Our target was the LPS export ABC transporter periplasmic protein LptC from Akkermansia.

Target sequence: MMKLLSTCILATAMHGMAAQADTSLPAATPFAGVDKKLPMLELLPVGKVLPKVSLSRYEGPRLSMLLTASSVTVAAPQEIAASILNIYLYGKDNQTSRLFTRAASYFLDKKLVVSHTETTLKEENISARGTGLYLDTDIKRGIILGPVQTTIRTDQRNK

Starting minibinder: QKEYKIRFRFLFYFGMTKKIRKKYIKLLKRLAKAYNSGNITDETADKFDRKIESLFREAEEEEE

In silico complex, binder last:
Amino acid sequence: MMKLLSTCILATAMHGMAAQADTSLPAATPFAGVDKKLPMLELLPVGKVLPKVSLSRYEGPRLSMLLTASSVTVAAPQEIAASILNIYLYGKDNQTSRLFTRAASYFLDKKLVVSHTETTLKEENISARGTGLYLDTDIKRGIILGPVQTTIRTDQRNK
Amino acid sequence: QKEYKIRFRFLFYFGMTKKIRKKYIKLLKRLAKAYNSGNITDETADKFDRKIESLFREAEEEEE
């Protein structure tokens, strides 16, 4: 199996999201201008503020992760501070997950998202709400910090 | 539909196959039941965390 990770940086105007987040996926579009390189967030000067940022990551032709923020600030050469951050994760077997937090830091060199504010995870059978987040964006593995309130829905199909 | 109470922390991984994810959800349900009954100790929580991490490693190996 070949893993190709593609990162697309797209500053777009983000509109409100519906509360219905279970099977609805954001549009997946390769970045435009295949013959041109899009600016990377890590190339922006410290202090730069961008509204309505989207960052797409691909494994081959398949979208694997989408990060959206209402605002980002370059807080340090390798650190992006994000406001109203959603992270959509597209796993195997059409599994999708949404992480949400109101404030986070994205450490580009460590490929790590850290939040010390309330974070929610919503999936088909699981909802979790905790006080923070550590997410390794490279392997898509993480921890929601406790105390965590978790809801696990029993699949109505039993066989 | 089952709702479970507060847990110390929540481990997650998005590289699991459907089969491994079923096992993961099973472990979460058992952990939540132990927590809700007031029968969770640090040792028991650590045991569940190790089982969950083992499933994550299994999923990583299947991806290769």
């Amino acid at each position: 199996m070949m893993k190709l990770l593609s990162t697309c940086i797209l500053a777009t105007a983000m509109h409100g999201m519906a509360a219905q987040a279970d099977t609805s996926l954001p549009a997946a579009t390769p970045f435009a201008g295949v013959d041109k390189k899009l600016p990377m967030l890590e190339l922006l000067p410290v202090g730069k503020v961008l509204p309505k940022v989207s960052l797409s990551r691909y494994e081959g032709p398949r979208l694997s992760m989408l990060l959206t923020a209402s605002s980002v600030t370059v807080a340090a050469p390798q650190e992006i501070a994000a406001s109203i951050l959603n992270i959509y994760l597209y796993g195997k077997d059409n599994q999708t997950s949404r992480l949400f937090t109101r404030a986070a830091s994205y450490f580009l060199d460590k490929k790590l998202v850290v939040s010390h504010t309330e974070t929610t995870l919503k999936e088909e059978n699981i909802s979790a709400r905790g006080t923070g987040l550590y997410l390794d964006t490279d392997i898509k593995r993480g921890i929601i910090l406790g105390p965590v309130q978790t809801t696990i829905r029993t699949d109505q199909r039993n066989k | 539909q089952k709702e479970y109470k507060i847990r110390f922390r929540f481990l997650f991984y998005f590289g699991m196959t459907k089969k491994i994810r079923k096992k993961y959800i099973k472990l979460l349900k058992r952990l939540a039941k132990a927590y809700n009954s007031g029968n969770i100790t640090d040792e028991t929580a650590d045991k569940f965390d190790r089982k969950i991490e083992s499933l994550f490693r299994e999923a990583e190996e299947e991806e290769e």

All structures and binding effects here were computed rather than measured, and they may be mistaken.

We began with the binder mutant I6P/R9K/E60N. In the starting design, our initial parent, R9 rested against the target's I143, while I6 only grazed target residues 147 to 149 and E60 grazed target R141. The calculation disfavored this mutant and gave no reliable model of the complex. Proline is a reasonable suspect, since it lacks the backbone NH used in strand pairing, but the three substitutions could not be separated.

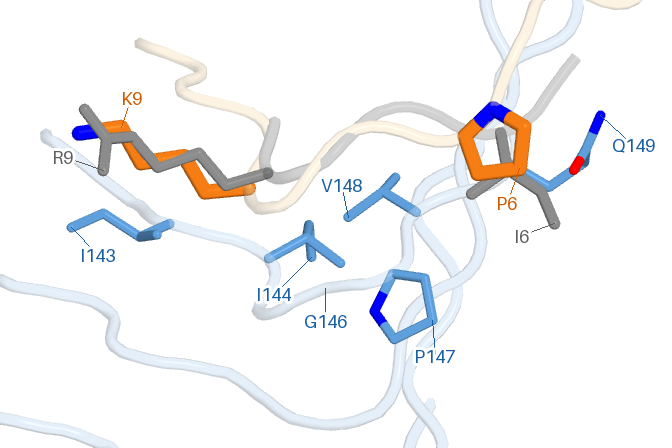
Binder substitutions R9K and I6P near target I143 and P147 to Q149, with old side chains gray, new ones orange and target residues blue. In every panel, a dashed line is a polar contact in that particular model; a bond that most other predictions lack is treated as absent in the text.

Next came Y4E/F10Y/R21F. The binder's Y4 paired with the backbone of target T150 and touched I152. Binder F10 sat among target L121, I126, A128, I144, V148 and T150, and binder R21 touched target Q95 and formed a salt bridge with E123. Predicted affinity was far lower, and the binding mode was uncertain. Tyrosine's hydroxyl may have crowded the site around position 10, although the lost salt bridge or the new charge at position 4 could also have contributed.

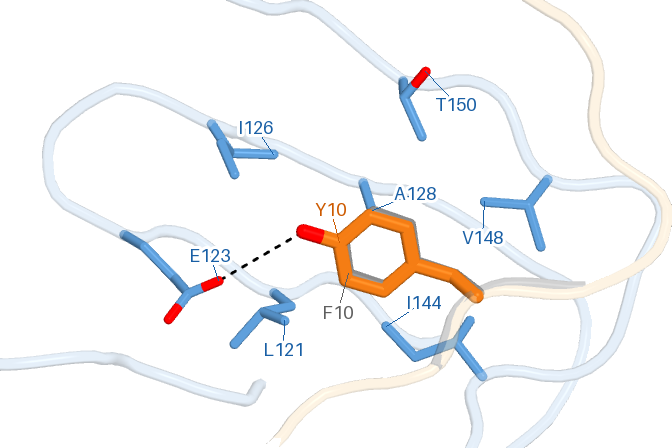
F10Y among target L121, I126, A128, I144, V148 and T150.

F10H changed only the ring in that largely hydrophobic site, where the binder's backbone also paired with target I144. Computed binding went up, and this mutant became the parent. Histidine kept the backbone bond and the packing against target A128, I144 and V148, let go of L121 and I126, and hydrogen-bonded to T150. Elsewhere, binder M16 gained a backbone hydrogen bond to target Q95. A smaller ring with some polarity may suit a site bordered by threonine.

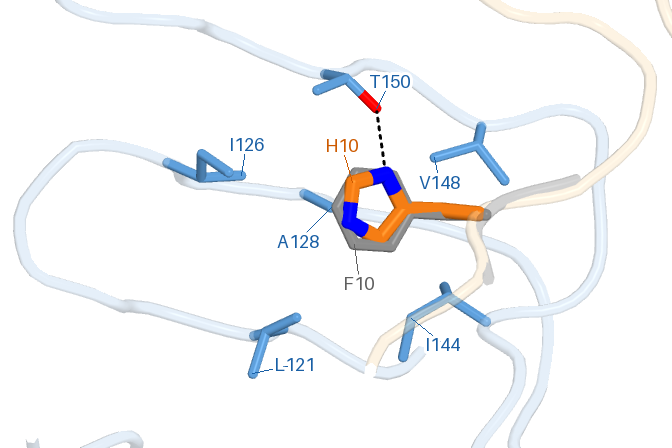
F10H with target A128, I144, V148 and T150 around it.

K18R/Y24G altered the binder's first helix. K18 lay against target D93 and Q95, with a backbone hydrogen bond to D93, and Y24 leaned on target I126. The mutant underperformed in silico. Arginine added another hydrogen bond to target D93 and a salt bridge to E124, while glycine made no lasting contact. Uncovering I126 and placing a flexible residue in a helix probably cost more than the new polar bonds returned.

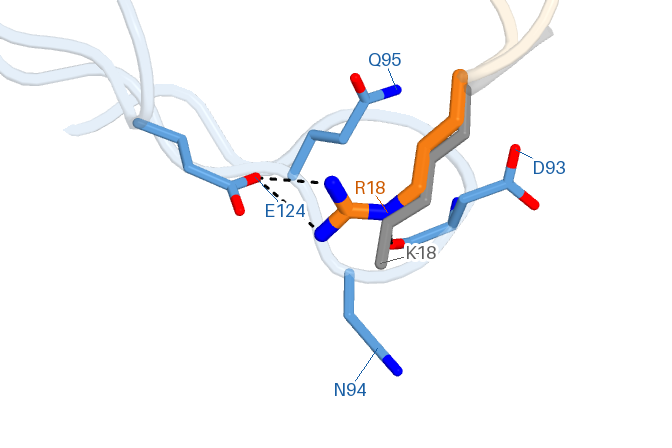
K18R beside target D93, Q95 and E124.

H10Y/F12H took us to the binder's second strand. H10 held the site we just saw, and F12 nestled among target L99, L121, L133, L135, G142, I143 and I144, pairing with the backbone of G142. Computed binding went down sharply, leaving no dependable pose. Histidine may have been too polar for that leucine-rich pocket. However, tyrosine at position 10 had now appeared in two heavily disfavored mutants, so either substitution could have been responsible.

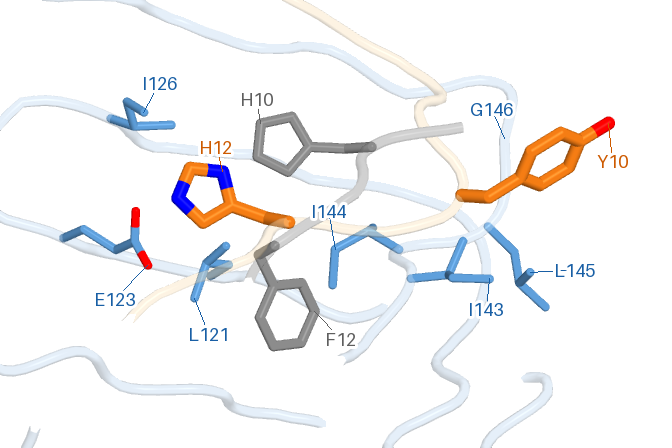
F12H and H10Y, laid onto the parent's pose, near target L121, I126, I143 and I144.

In F8Y/F14A, both substitutions fell in binder loops. F8 made a backbone bond with target G146, while F14 touched target M65, L89 and K140 and paired with the backbone of K140. The calculation favored this mutant, and both substitutions were carried forward. The backbone bonds survived, but alanine's packing was limited to target L89, and binder Y13 lost touch with target K140. The contacts offered no clear explanation for the gain, though they suggested that position 14 did not need a large ring.

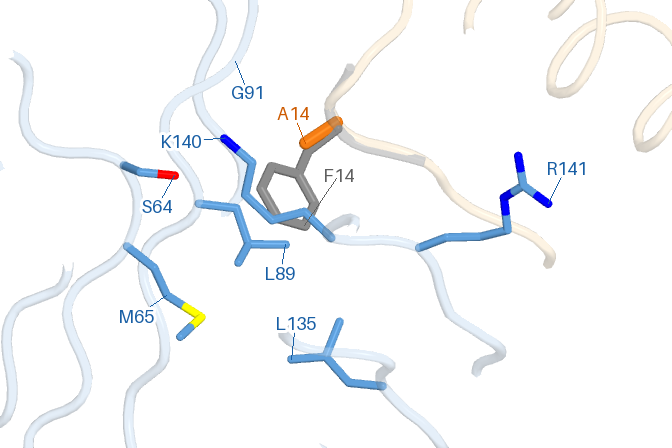
F14A near target M65, L89 and K140.

Q1M/K5S/I6Y addressed the binder's N-terminal end. Q1 lay against target R153, K5 brushed target residues 148 to 150, and I6 paired with target V148 and touched T150. Predicted affinity was essentially unchanged, so the parent stayed. The strand slid in the model: binder K2 now paired with target T154 instead of I152, and binder Y4 with I152 instead of T150. This edge of the target seemed to accept more than one alignment.

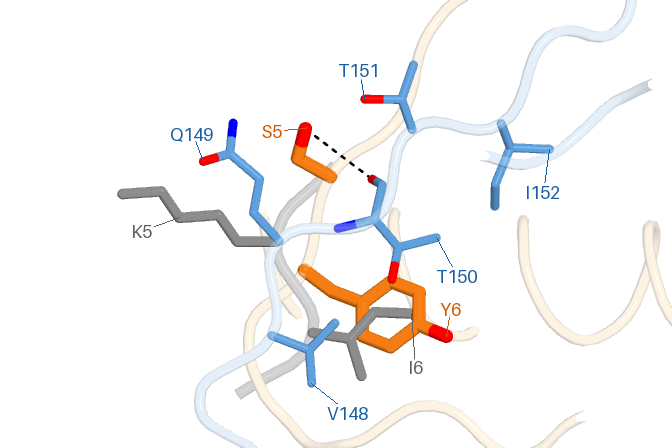
I6Y and K5S along target V148 to I152.

Then we had L11M/L28P. The binder's L11 rested on target I143, and its L28, in the first helix, on target I126. Here predicted affinity was lower. Methionine still reached I143, but proline touched target I152 instead of I126, and binder H10 lost its hydrogen bond to target T150. Proline tends to distort helices, making it the likelier cause, although it was not tested alone.

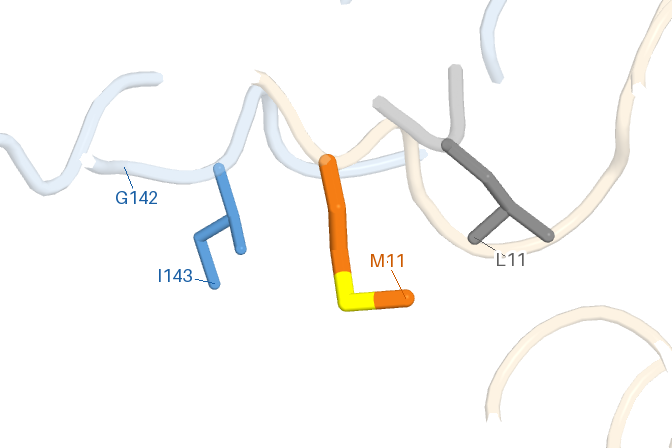
L11M beside target G142 and I143.

I6F/F12Q replaced the isoleucine that paired with target V148 and the phenylalanine in the target's leucine-rich pocket. It was strongly disfavored by the calculation, which could not place the binder with confidence. Since a ring at position 6 had already been tolerated, suspicion fell on glutamine, whose amide would find few hydrogen-bond partners among those hydrophobic side chains.

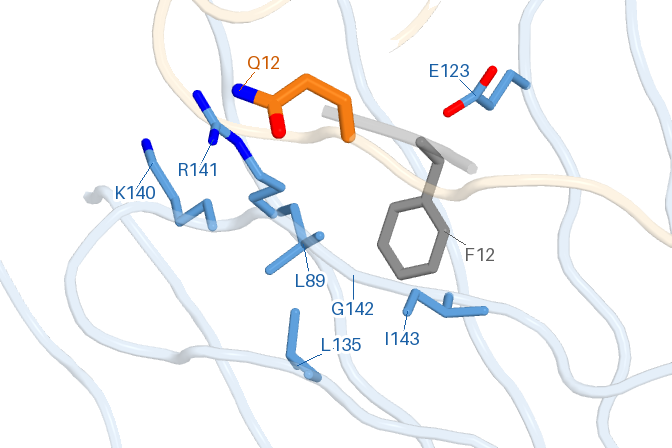
F12Q, laid onto the parent's pose, near target L135, G142 and I143.

With Q1S/K2W we returned to the binder's tip, where Q1 touched target R153 and K2 paired with the backbone of target I152. Computed binding held steady, and the parent was retained. Both contacts persisted, and tryptophan added packing against target T154. Side-chain identity apparently mattered little this far out along the strand.

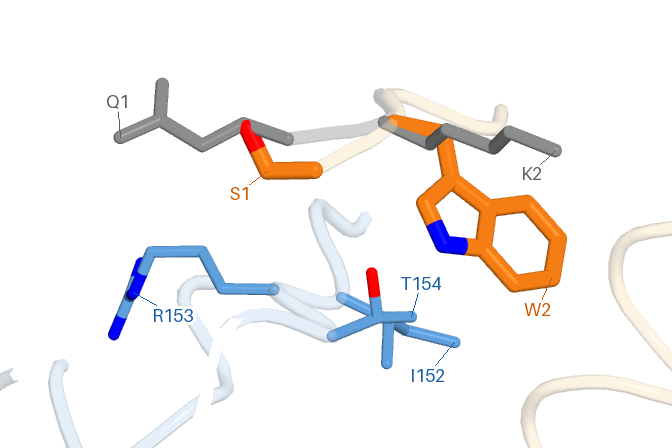
Q1S and K2W beside target I152, R153 and T154, with the old binder laid onto the new pose.

E63D shortened an acidic side chain near the binder's C-terminus, one that lay against target K92 and formed a salt bridge with it. The calculation had no real preference, so E63 remained. Aspartate kept the salt bridge and gave up the packing, suggesting that either acid could serve.

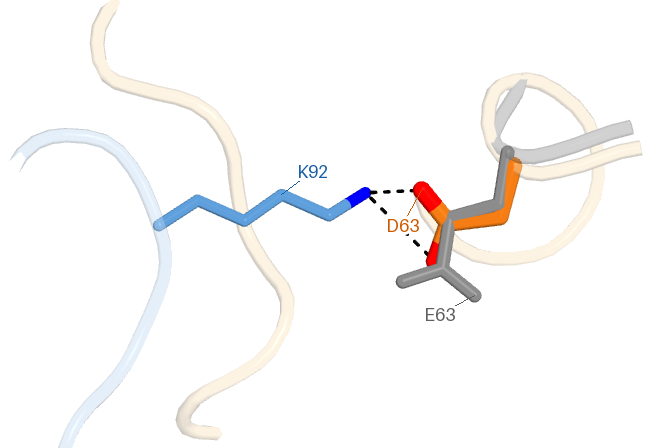
E63D facing target K92.

The next mutant was K2Q/I6Y/L28N. The binder's K2 and I6 paired with target I152 and V148, respectively, and its L28 touched target I126. It performed about as well as the parent in silico and was not adopted. All of these contacts remained, although binder H10 lost its bond to target T150 and binder K18 moved off target Q95. The strand pairing probably survived because backbone bonds can form with many different side chains.

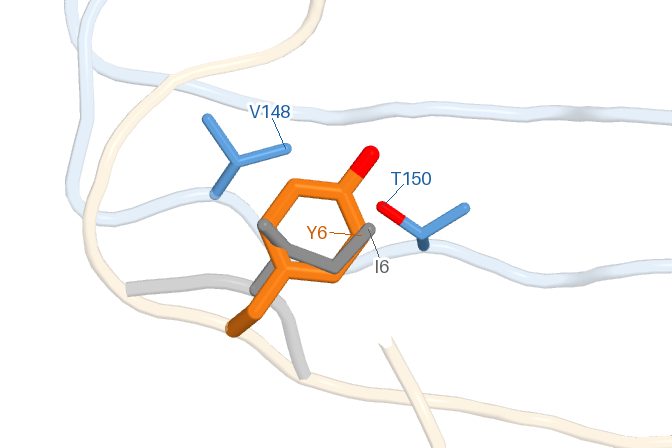
I6Y next to target V148 and T150.

F12N/I25T changed the binder's phenylalanine in the leucine-rich pocket, along with a helix isoleucine that touched target N125. It underperformed badly in silico, with no trustworthy structure for the complex. Histidine, glutamine and asparagine at position 12 had now each accompanied a large loss. None was tested alone, but the simplest inference was that this pocket needed a large, nonpolar occupant.

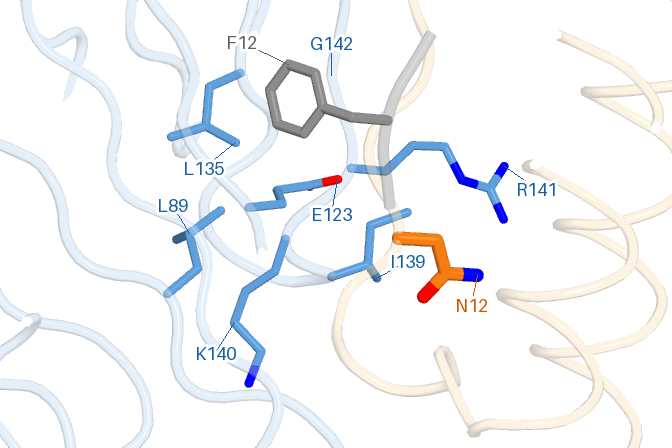
F12N, laid onto the parent's pose, near target L135, R141 and G142.

K2Q/I6Y/R21Y combined two familiar strand substitutions, at the positions paired with target I152 and V148, with replacement of the arginine that formed a salt bridge to target E123. Predicted affinity was higher, giving us a new parent with all three. Y21 hydrogen-bonded to target E123 and the backbone of N125, and packed against N125 and I126. Binder Y6 touched target P147, and binder H10 regained target I126 while losing its bond to T150, so that bond appeared dispensable. Because K2Q/I6Y had brought no gain alongside L28N, Y21 was the likeliest contributor, perhaps by offering both a hydroxyl and a flat packing surface.

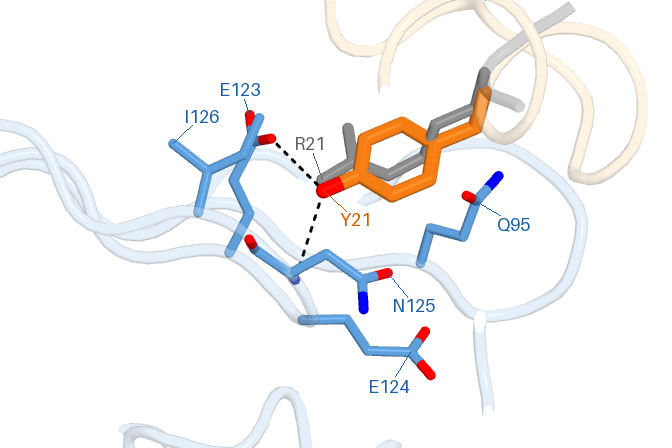
R21Y beside target E123, N125 and I126.

R9L was a single substitution in the binder's second strand, where arginine lay against target I143. Computed binding went down. Leucine still touched I143, while binder Y21 lost contact with target I126 and binder L28 with target I152. Those distant changes did not readily explain the result, but a more hydrophobic side chain was not enough to improve this position.

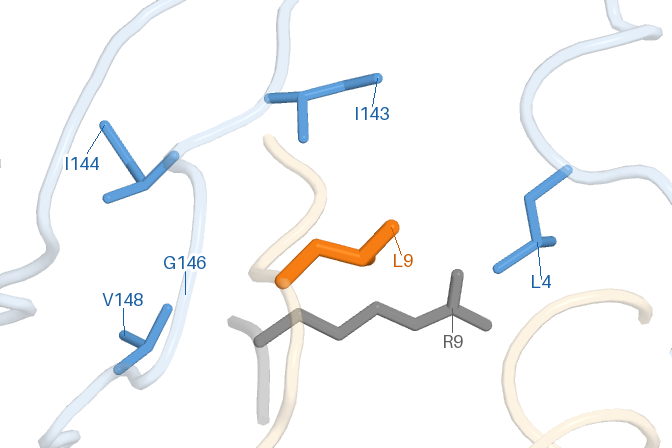
R9L near target I143 and I144.

In Q1E/R7N/Y21R, the binder's Q1 had touched target T151 and R153, its R7 had paired with target V148, and its Y21 had spanned target E123, N125 and I126. This mutant was disfavored by the calculation. Arginine restored the salt bridge to E123 but lost the contacts with N125 and I126. Binder E1 and N7 hardly reached the target, and the first strand slid again. The result fit a preference for tyrosine at position 21, though the other substitutions may have shared the blame.

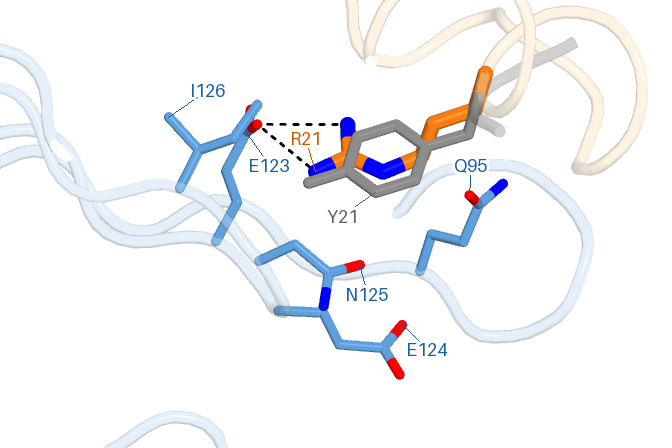
Y21R near target E123, N125 and I126.

The best design overall therefore carried K2Q/I6Y/F8Y/F10H/F14A/R21Y. Its predicted affinity was far higher than that of the starting design, and its interface was modelled with confidence.

Final sequence: QQEYKYRYRHLFYAGMTKKIYKKYIKLLKRLAKAYNSGNITDETADKFDRKIESLFREAEEEEE

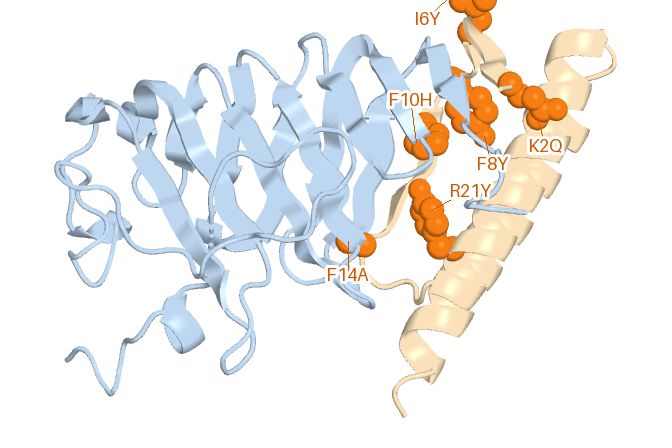
The final complex, with the target pale blue, the binder pale orange and side chains that differ from the start as orange spheres.

So what did this target want from a binder? The predictions favored two strands pairing with its backbone, the first along target V148 to I152 and the second along target K140 to I144. At the center, they favored phenylalanine at binder position 12, against target L99, L121, L133 and L135, and histidine over phenylalanine at position 10, beside target A128, I144 and V148. Arginine was preferred to leucine at position 9, and alanine sufficed at position 14.

On the binder's helix, the favored arrangement had tyrosine at position 21 reaching target E123 and N125, with Y24, I25 and L28 covering target I126. Binder positions 1 and 2 were permissive, and either acid at position 63 could meet target K92.

The choices to avoid, on evidence from combined substitutions, were polar residues at position 12, tyrosine at position 10, proline in the first strand or helix, and glycine at position 24. Extra contacts alone did not ensure higher predicted affinity: the calculation seemed to favor intact strands and helices, with each side chain matched to its patch of the target.